# Reading the interface between a minibinder and an ArsR-family regulator

The starting design is a 79-residue minibinder with three helices, modelled against a bacterial transcriptional regulator of the ArsR family.

Target: MEFDSAISAFSALSQETRLQALRLLVKKGPGGLSAGALAEALGVSAPTMSFHLKELANAGLVLSRKTGRSVIYAADYAGVRALVDFLLADCCQGDPRLCGPYVIKEKQETAV

Starting design: SSAKERLARRLRKSPRFQRLVRIERKRLISGEAASSAASSSSSGGGGALSEEEADERLDKMSDRLMDLIFDVMKIEANQ

The binder's first helix lies near target Leu87, Leu88 and Cys99. Its second covers target Phe3, Ile7 and Phe10, and its third runs past target Leu19, Arg23, Val26 and Val84.

Every structure and outcome here is a computer model's view of the interface, not a laboratory measurement. Each mutant is built on the best design so far, the incumbent, and its substitutions are kept only if it takes over that role. Substituted residues always belong to the binder.

## 1. p.Leu11Ile + p.Arg57His

Leu11, in the first helix, rests on target Leu87, while Arg57, in the third, grazes target Ser14. Should this mutant bind more or less avidly than the starting design?

Prediction: More avidly, and it becomes the incumbent. Ile11 meets target Leu88 and Cys91, and His57 hydrogen-bonds to target Ser14, including its backbone. Binder Arg16 also gains a salt bridge to target Asp90. The compact histidine may suit this loop better than a flexible arginine, though either substitution could be responsible.

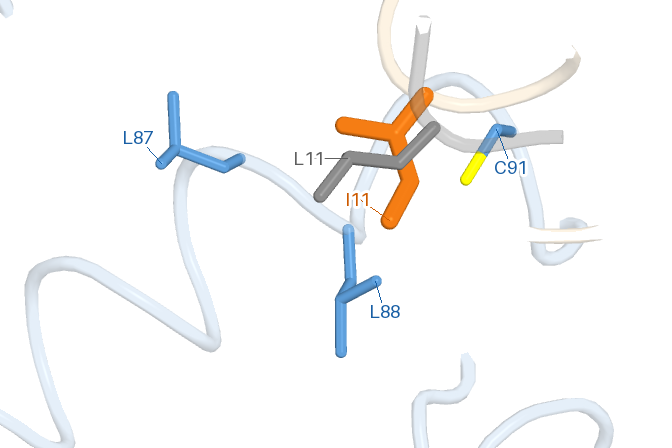
p.Leu11Ile beside target Leu87, Leu88 and Cys91, with the old side chain gray, the new one orange and target residues blue. Here and below, any dashes link polar atoms that lie close in one sampled model; the discussion ignores those that don't recur across predictions.

## 2. p.Ser35Asp + p.Met73Leu

Ser35, in a loop, brushes target Gln15 and Arg18; Met73, in the third helix, skims target Val84, Leu88 and Cys99. Does the mutant gain or lose predicted affinity?

Prediction: Neither, so the incumbent stays. Leu73 settles against target Leu88 and Tyr102, but Asp35 approaches the like-charged target Glu55. The effects may cancel, or both may be small.

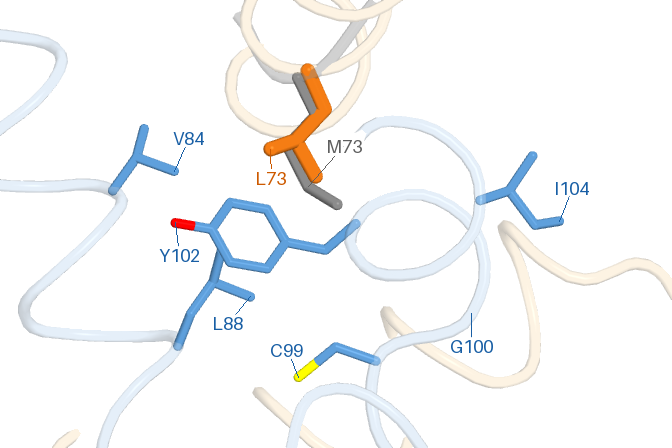
p.Met73Leu near target Val84, Leu88, Cys99 and Tyr102.

## 3. p.Met61Phe + p.Met73Leu

Met61, in the third helix, contacts target Phe10, Leu13 and Ser14, while Met73 makes only glancing contact. Is this pair positive, negative or null for predicted affinity?

Prediction: Null, most likely. Phe61 extends its reach to target Leu19 and Leu73 meets target Leu88, but binder Arg16 loses its salt bridge, perhaps offsetting the added packing.

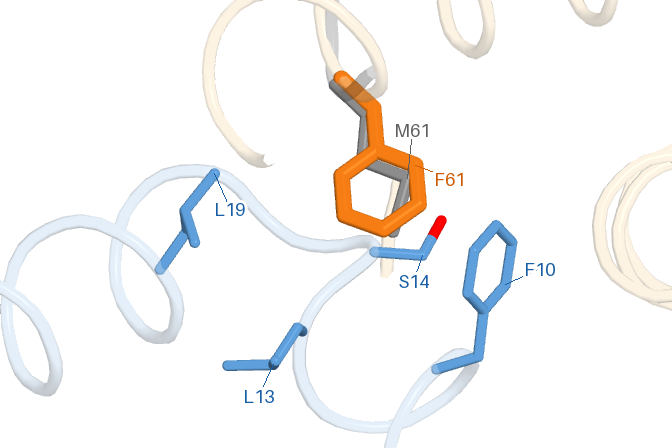
p.Met61Phe among target Phe10, Leu13, Ser14 and Leu19.

## 4. p.Arg64Tyr + p.Asp71Glu

On the third helix, Arg64 pairs with target Glu16 and touches target Leu19; Asp71 pairs with target Arg23. Do these substitutions hurt or help modelled binding?

Prediction: They hurt. Tyr64 keeps the same neighbours without the salt bridge, and Glu71 leaves target Arg23 for Lys27. Binder Arg27 also loses a hydrogen bond to target Ser11. Several small losses may be adding up.

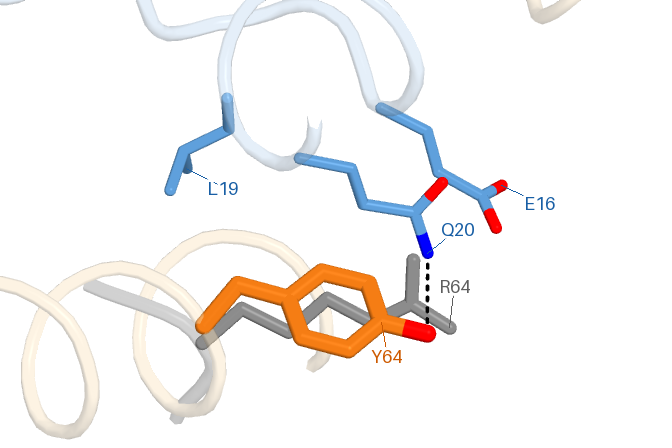
p.Arg64Tyr beside target Glu16, Leu19 and Gln20.

## 5. p.Asp67Glu + p.Ala77Lys

Asp67 forms a salt bridge with target Arg23, and Ala77, near the binder's end, has no regular partner. Is the pair tolerated without loss of predicted affinity?

Prediction: Yes, with affinity about unchanged, so the incumbent stays. Glu67 keeps the bridge and Lys77 finds no lasting contact. The flexible target arginine apparently accommodates either acid.

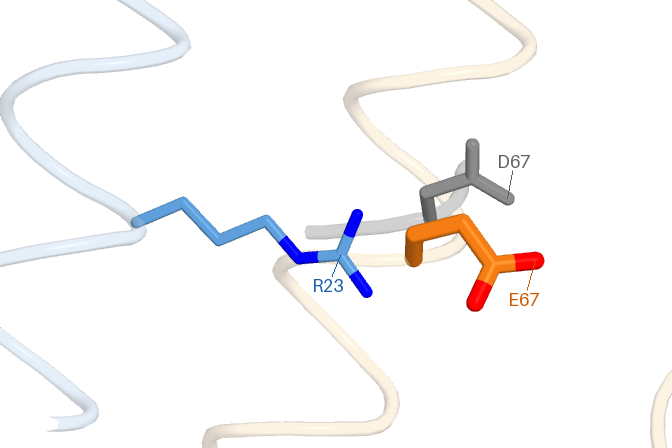
p.Asp67Glu next to target Arg23.

## 6. p.Met61Phe + p.Ile69Val + p.Phe70Trp + p.Asp71Glu

Met61 lies against target Phe10, Leu13 and Ser14, and Ile69 against target Val84 and Leu87. Phe70 grazes target Val103, and Asp71 pairs with target Arg23. Would one anticipate weaker binding than the incumbent's?

Prediction: No, better binding is anticipated, and all four substitutions carry forward. Phe61 adds target Leu19, Val69 retains only target Val84, and Glu71 keeps the salt bridge. Trp70 lies against target Gly100 and Pro101, a loop surface that suits a broad, flat ring. Added aromatic packing is a plausible cause, but no substitution is isolated, and Phe61 brought no net gain in mutant 3.

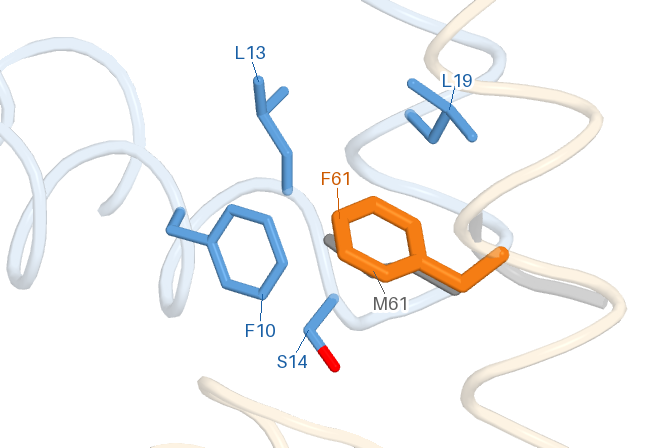
p.Met61Phe with target Phe10, Leu13, Ser14 and Leu19.

## 7. p.His57Asn + p.Leu68Val

His57 hydrogen-bonds to target Ser14, and Leu68 nestles against target Leu22 and Arg23. Should this mutant bind more or less avidly?

Prediction: Much less avidly. Asn57 only brushes target Ser14, Val68 no longer reaches target Leu22, and binder Glu71 loses its salt bridge. Both replacements may be too short for their sites.

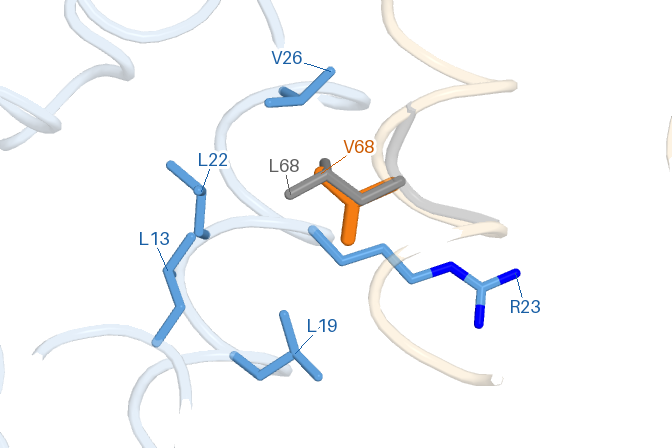
p.Leu68Val near target Leu19, Leu22, Arg23 and Val26.

## 8. p.Leu7Met + p.Ile11Val + p.Phe61Trp + p.Glu76Ala

Leu7 touches target Cys99, Ile11 touches target Leu88, Phe61 covers the patch around target Leu13, and Glu76 pairs with target Arg81. Does predicted affinity rise or fall?

Prediction: It falls sharply. Met7 adds target Leu88 and Trp61 hydrogen-bonds to the backbone of target Leu13, but Val11 and Ala76 scarcely reach the target. Packing lost to the smaller side chains may outweigh those additions.

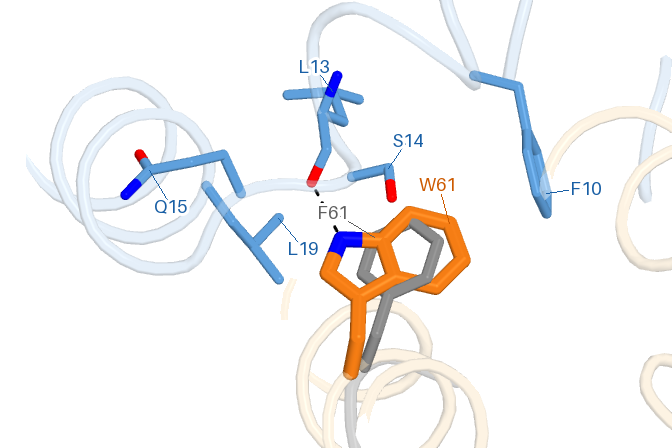
p.Phe61Trp among target Phe10, Leu13, Ser14 and Leu19.

## 9. p.Ile11Met + p.Glu24Ala

Ile11 contacts target Leu88. Glu24, in the second helix, lies against target Phe10 and hydrogen-bonds to target Ser11 and Ser14. Is the predicted effect positive, negative or null?

Prediction: Strongly negative, most likely. Met11 keeps its partner, but Ala24 retains only target Phe10, and binder His57 also loses a hydrogen bond to target Ser14. Disruption of this polar network is the likelier cause.

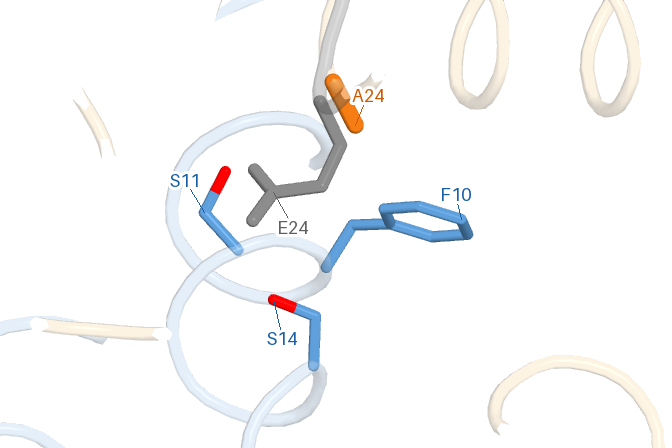
p.Glu24Ala facing target Phe10, Ser11 and Ser14.

## 10. p.Arg16Glu + p.Phe61Glu + p.Leu65Tyr + p.Glu71Tyr

Arg16, opening the second helix, hydrogen-bonds to the backbone of target Phe86 and pairs with target Asp90. Phe61 and Leu65 contact target Phe10, and Glu71 pairs with target Arg23. Does this set hurt or help modelled binding?

Prediction: It hurts badly, and no reliable bound arrangement emerges. New contacts cannot be read, but an acid near target Asp90 and another in a hydrophobic patch would both be expected to be costly.

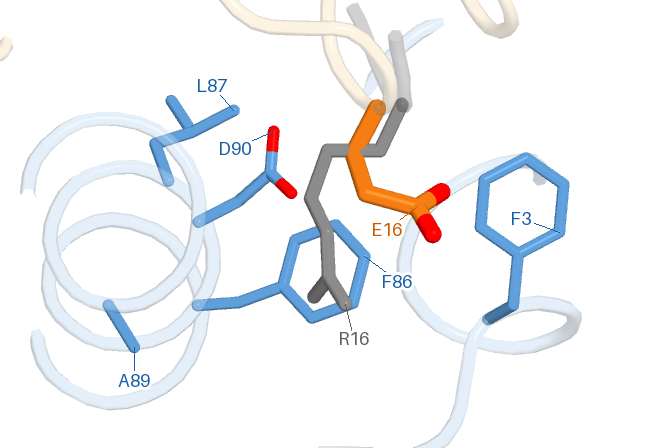
p.Arg16Glu with target Phe86, Ala89 and Asp90.

## 11. p.Leu20Phe + p.Ile23Leu + p.Leu65Met + p.Val72Ala

Leu20 sits among target Phe3, Ala6, Ile7, Phe10 and Phe86, with Ile23 alongside on target Phe3 and Ile7. Leu65 touches target Phe10, and Val72 meets target Val26, Val80 and Val84. Does predicted affinity survive these substitutions?

Prediction: No, much of it is lost. Phe20 adds target Leu87 and Leu23 keeps its partners, but Met65 shifts to target Leu13 and Ala72 hardly reaches the valines. Crowding at position 20 and a gap at 72 could both contribute.

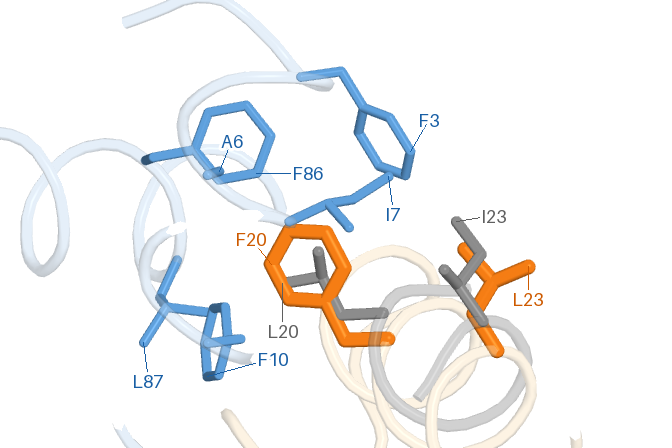
p.Leu20Phe + p.Ile23Leu near target Phe3, Ile7, Phe10 and Phe86.

## 12. p.His57Gln + p.Val72Ala

His57 hydrogen-bonds to target Ser14, and Val72 fits against the target's valine cluster. Would one anticipate weaker binding?

Prediction: Yes, weaker binding is anticipated. Gln57 and Ala72 keep only faint contact with those partners. Since the longer glutamine misses the hydrogen bonds just as asparagine does, histidine's ring geometry may matter more than length, though the gap at 72 could also explain the decline.

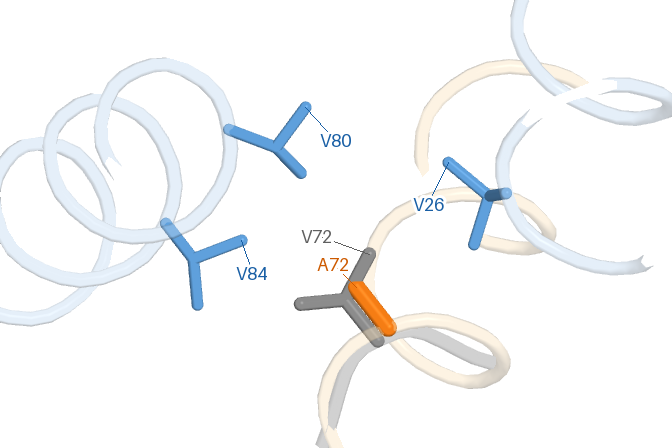
p.Val72Ala facing target Val26, Val80 and Val84.

## 13. p.Leu28Ile + p.Arg64Glu

Leu28, in the second helix, has no regular partner; Arg64 pairs with target Glu16 and touches target Leu19. Should this mutant bind more or less avidly?

Prediction: About equally avidly, so the incumbent stays. Ile28 grazes target Ser14, and Glu64 keeps target Leu19 while approaching the like-charged Glu16. That salt bridge seems dispensable, so its loss alone probably does not explain mutant 4.

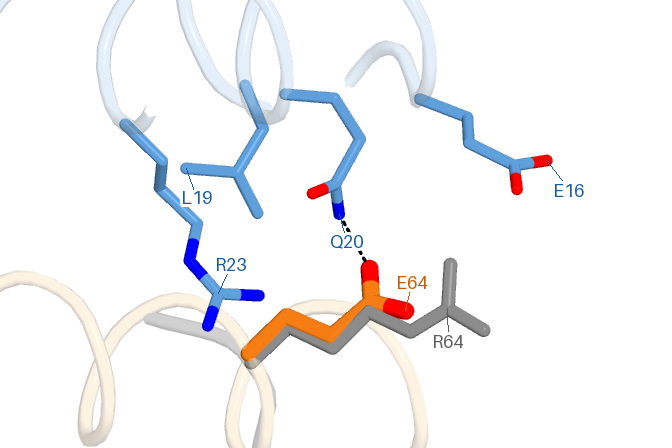
p.Arg64Glu near target Glu16, Leu19 and Arg23.

## 14. p.Ser41Arg + p.Leu65Met + p.Leu68Asn + p.Glu71Ala

Ser41, in a loop, makes no lasting contact. Leu65 meets target Phe10, Leu68 meets target Leu22 and Arg23, and Glu71 pairs with that arginine. Does the mutant gain or lose predicted affinity?

Prediction: It loses a great deal. Arg41 and Ala71 have no steady partners, and Met65 moves to target Leu13 and Leu83. Asn68 hydrogen-bonds to target Arg23 but gives up Leu22, probably a poor exchange for hydrophobic packing.

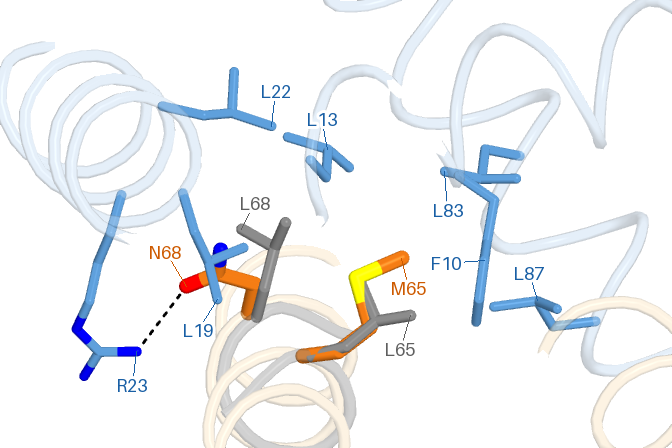
p.Leu68Asn + p.Leu65Met near target Phe10, Leu13, Leu22 and Arg23.

## 15. p.Glu71Lys + p.Glu76Ile

Glu71 and Glu76 form salt bridges with target Arg23 and Arg81, respectively. Is the pair positive, negative or null for predicted affinity?

Prediction: Null, most likely, and the incumbent stays. Both bridges vanish, but Lys71 leans on target Val26 and Ile76 still lies against target Arg81. Nonpolar contact may compensate for charge pairing here.

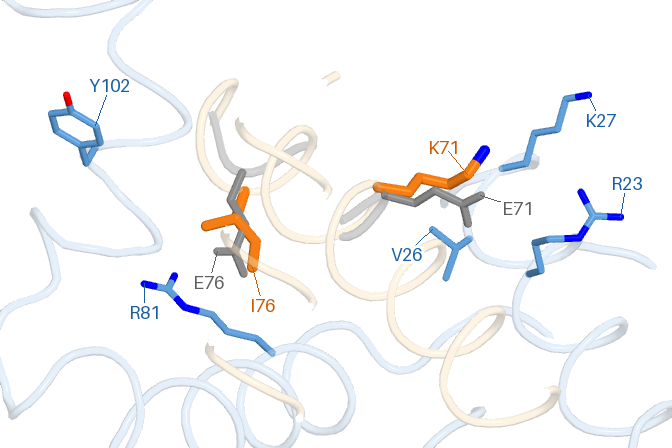
p.Glu76Ile + p.Glu71Lys near target Arg23, Val26 and Arg81.

## 16. p.Leu20Val + p.Leu28Phe + p.Glu71Asp + p.Glu76Lys

Leu20 fills the patch between target Phe3, Phe10 and Phe86, and Leu28 has no regular partner. Glu71 and Glu76 pair with target Arg23 and Arg81. Do these substitutions hurt or help modelled binding?

Prediction: They hurt severely. Val20 retains only target Ile7 and Phe10, and binder Phe17, Val21 and Glu24 all lose contact with that phenylalanine. Phe28 finds no partner, Asp71 keeps its bridge, and Lys76 brings like charge to target Arg81. The loosened hydrophobic centre is a likely cause, possibly compounded by repulsion.

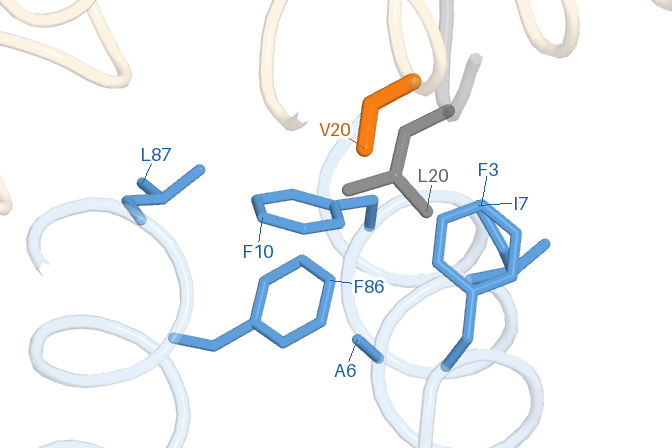
p.Leu20Val among target Phe3, Ala6, Ile7, Phe10 and Phe86.

## What does this target want from a binder?

The best design is mutant 6, carrying p.Leu11Ile + p.Arg57His + p.Met61Phe + p.Ile69Val + p.Phe70Trp + p.Asp71Glu. It is predicted to bind far better than the starting design, with a confidently modelled interface.

Final design: SSAKERLARRIRKSPRFQRLVRIERKRLISGEAASSAASSSSSGGGGALSEEEADEHLDKFSDRLMDLVWEVMKIEANQ

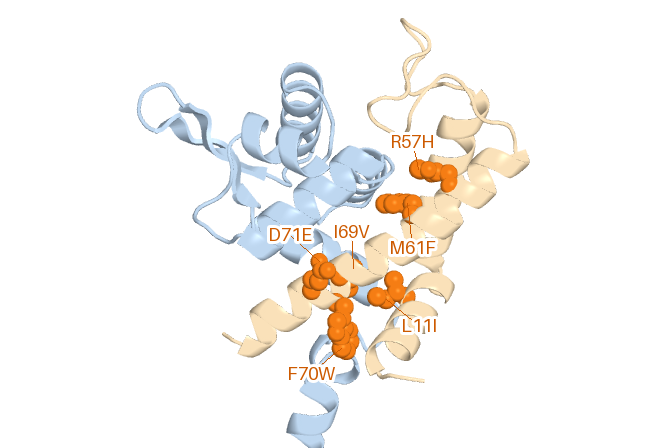
The final complex, with the target pale blue, the binder pale orange and the side chains that differ from the start as orange spheres.

The predictions favor closely fitted hydrophobic side chains, although combined substitutions leave individual contributions uncertain. Binder Phe17, Leu20, Phe61 and Leu65 surround target Phe10, while Leu68 reaches target Leu22 and Val72 meets the target's valine cluster. Binder Ile11 and Trp70 extend the interface to target Leu88 and Pro101.

They also favor specific polar partners: binder Glu24 and His57 for target Ser11 and Ser14, and binder Arg16 for target Asp90 and the Phe86 backbone. Salt bridges from binder positions 64, 71 and 76 appear more negotiable, provided some packing remains.

The changes to avoid are those seen in mutants predicted to bind worse: shrinking binder positions 11, 24, 68 or 72, resizing Leu20 in either direction, replacing His57 or Leu65, and putting acids at 16 or 61.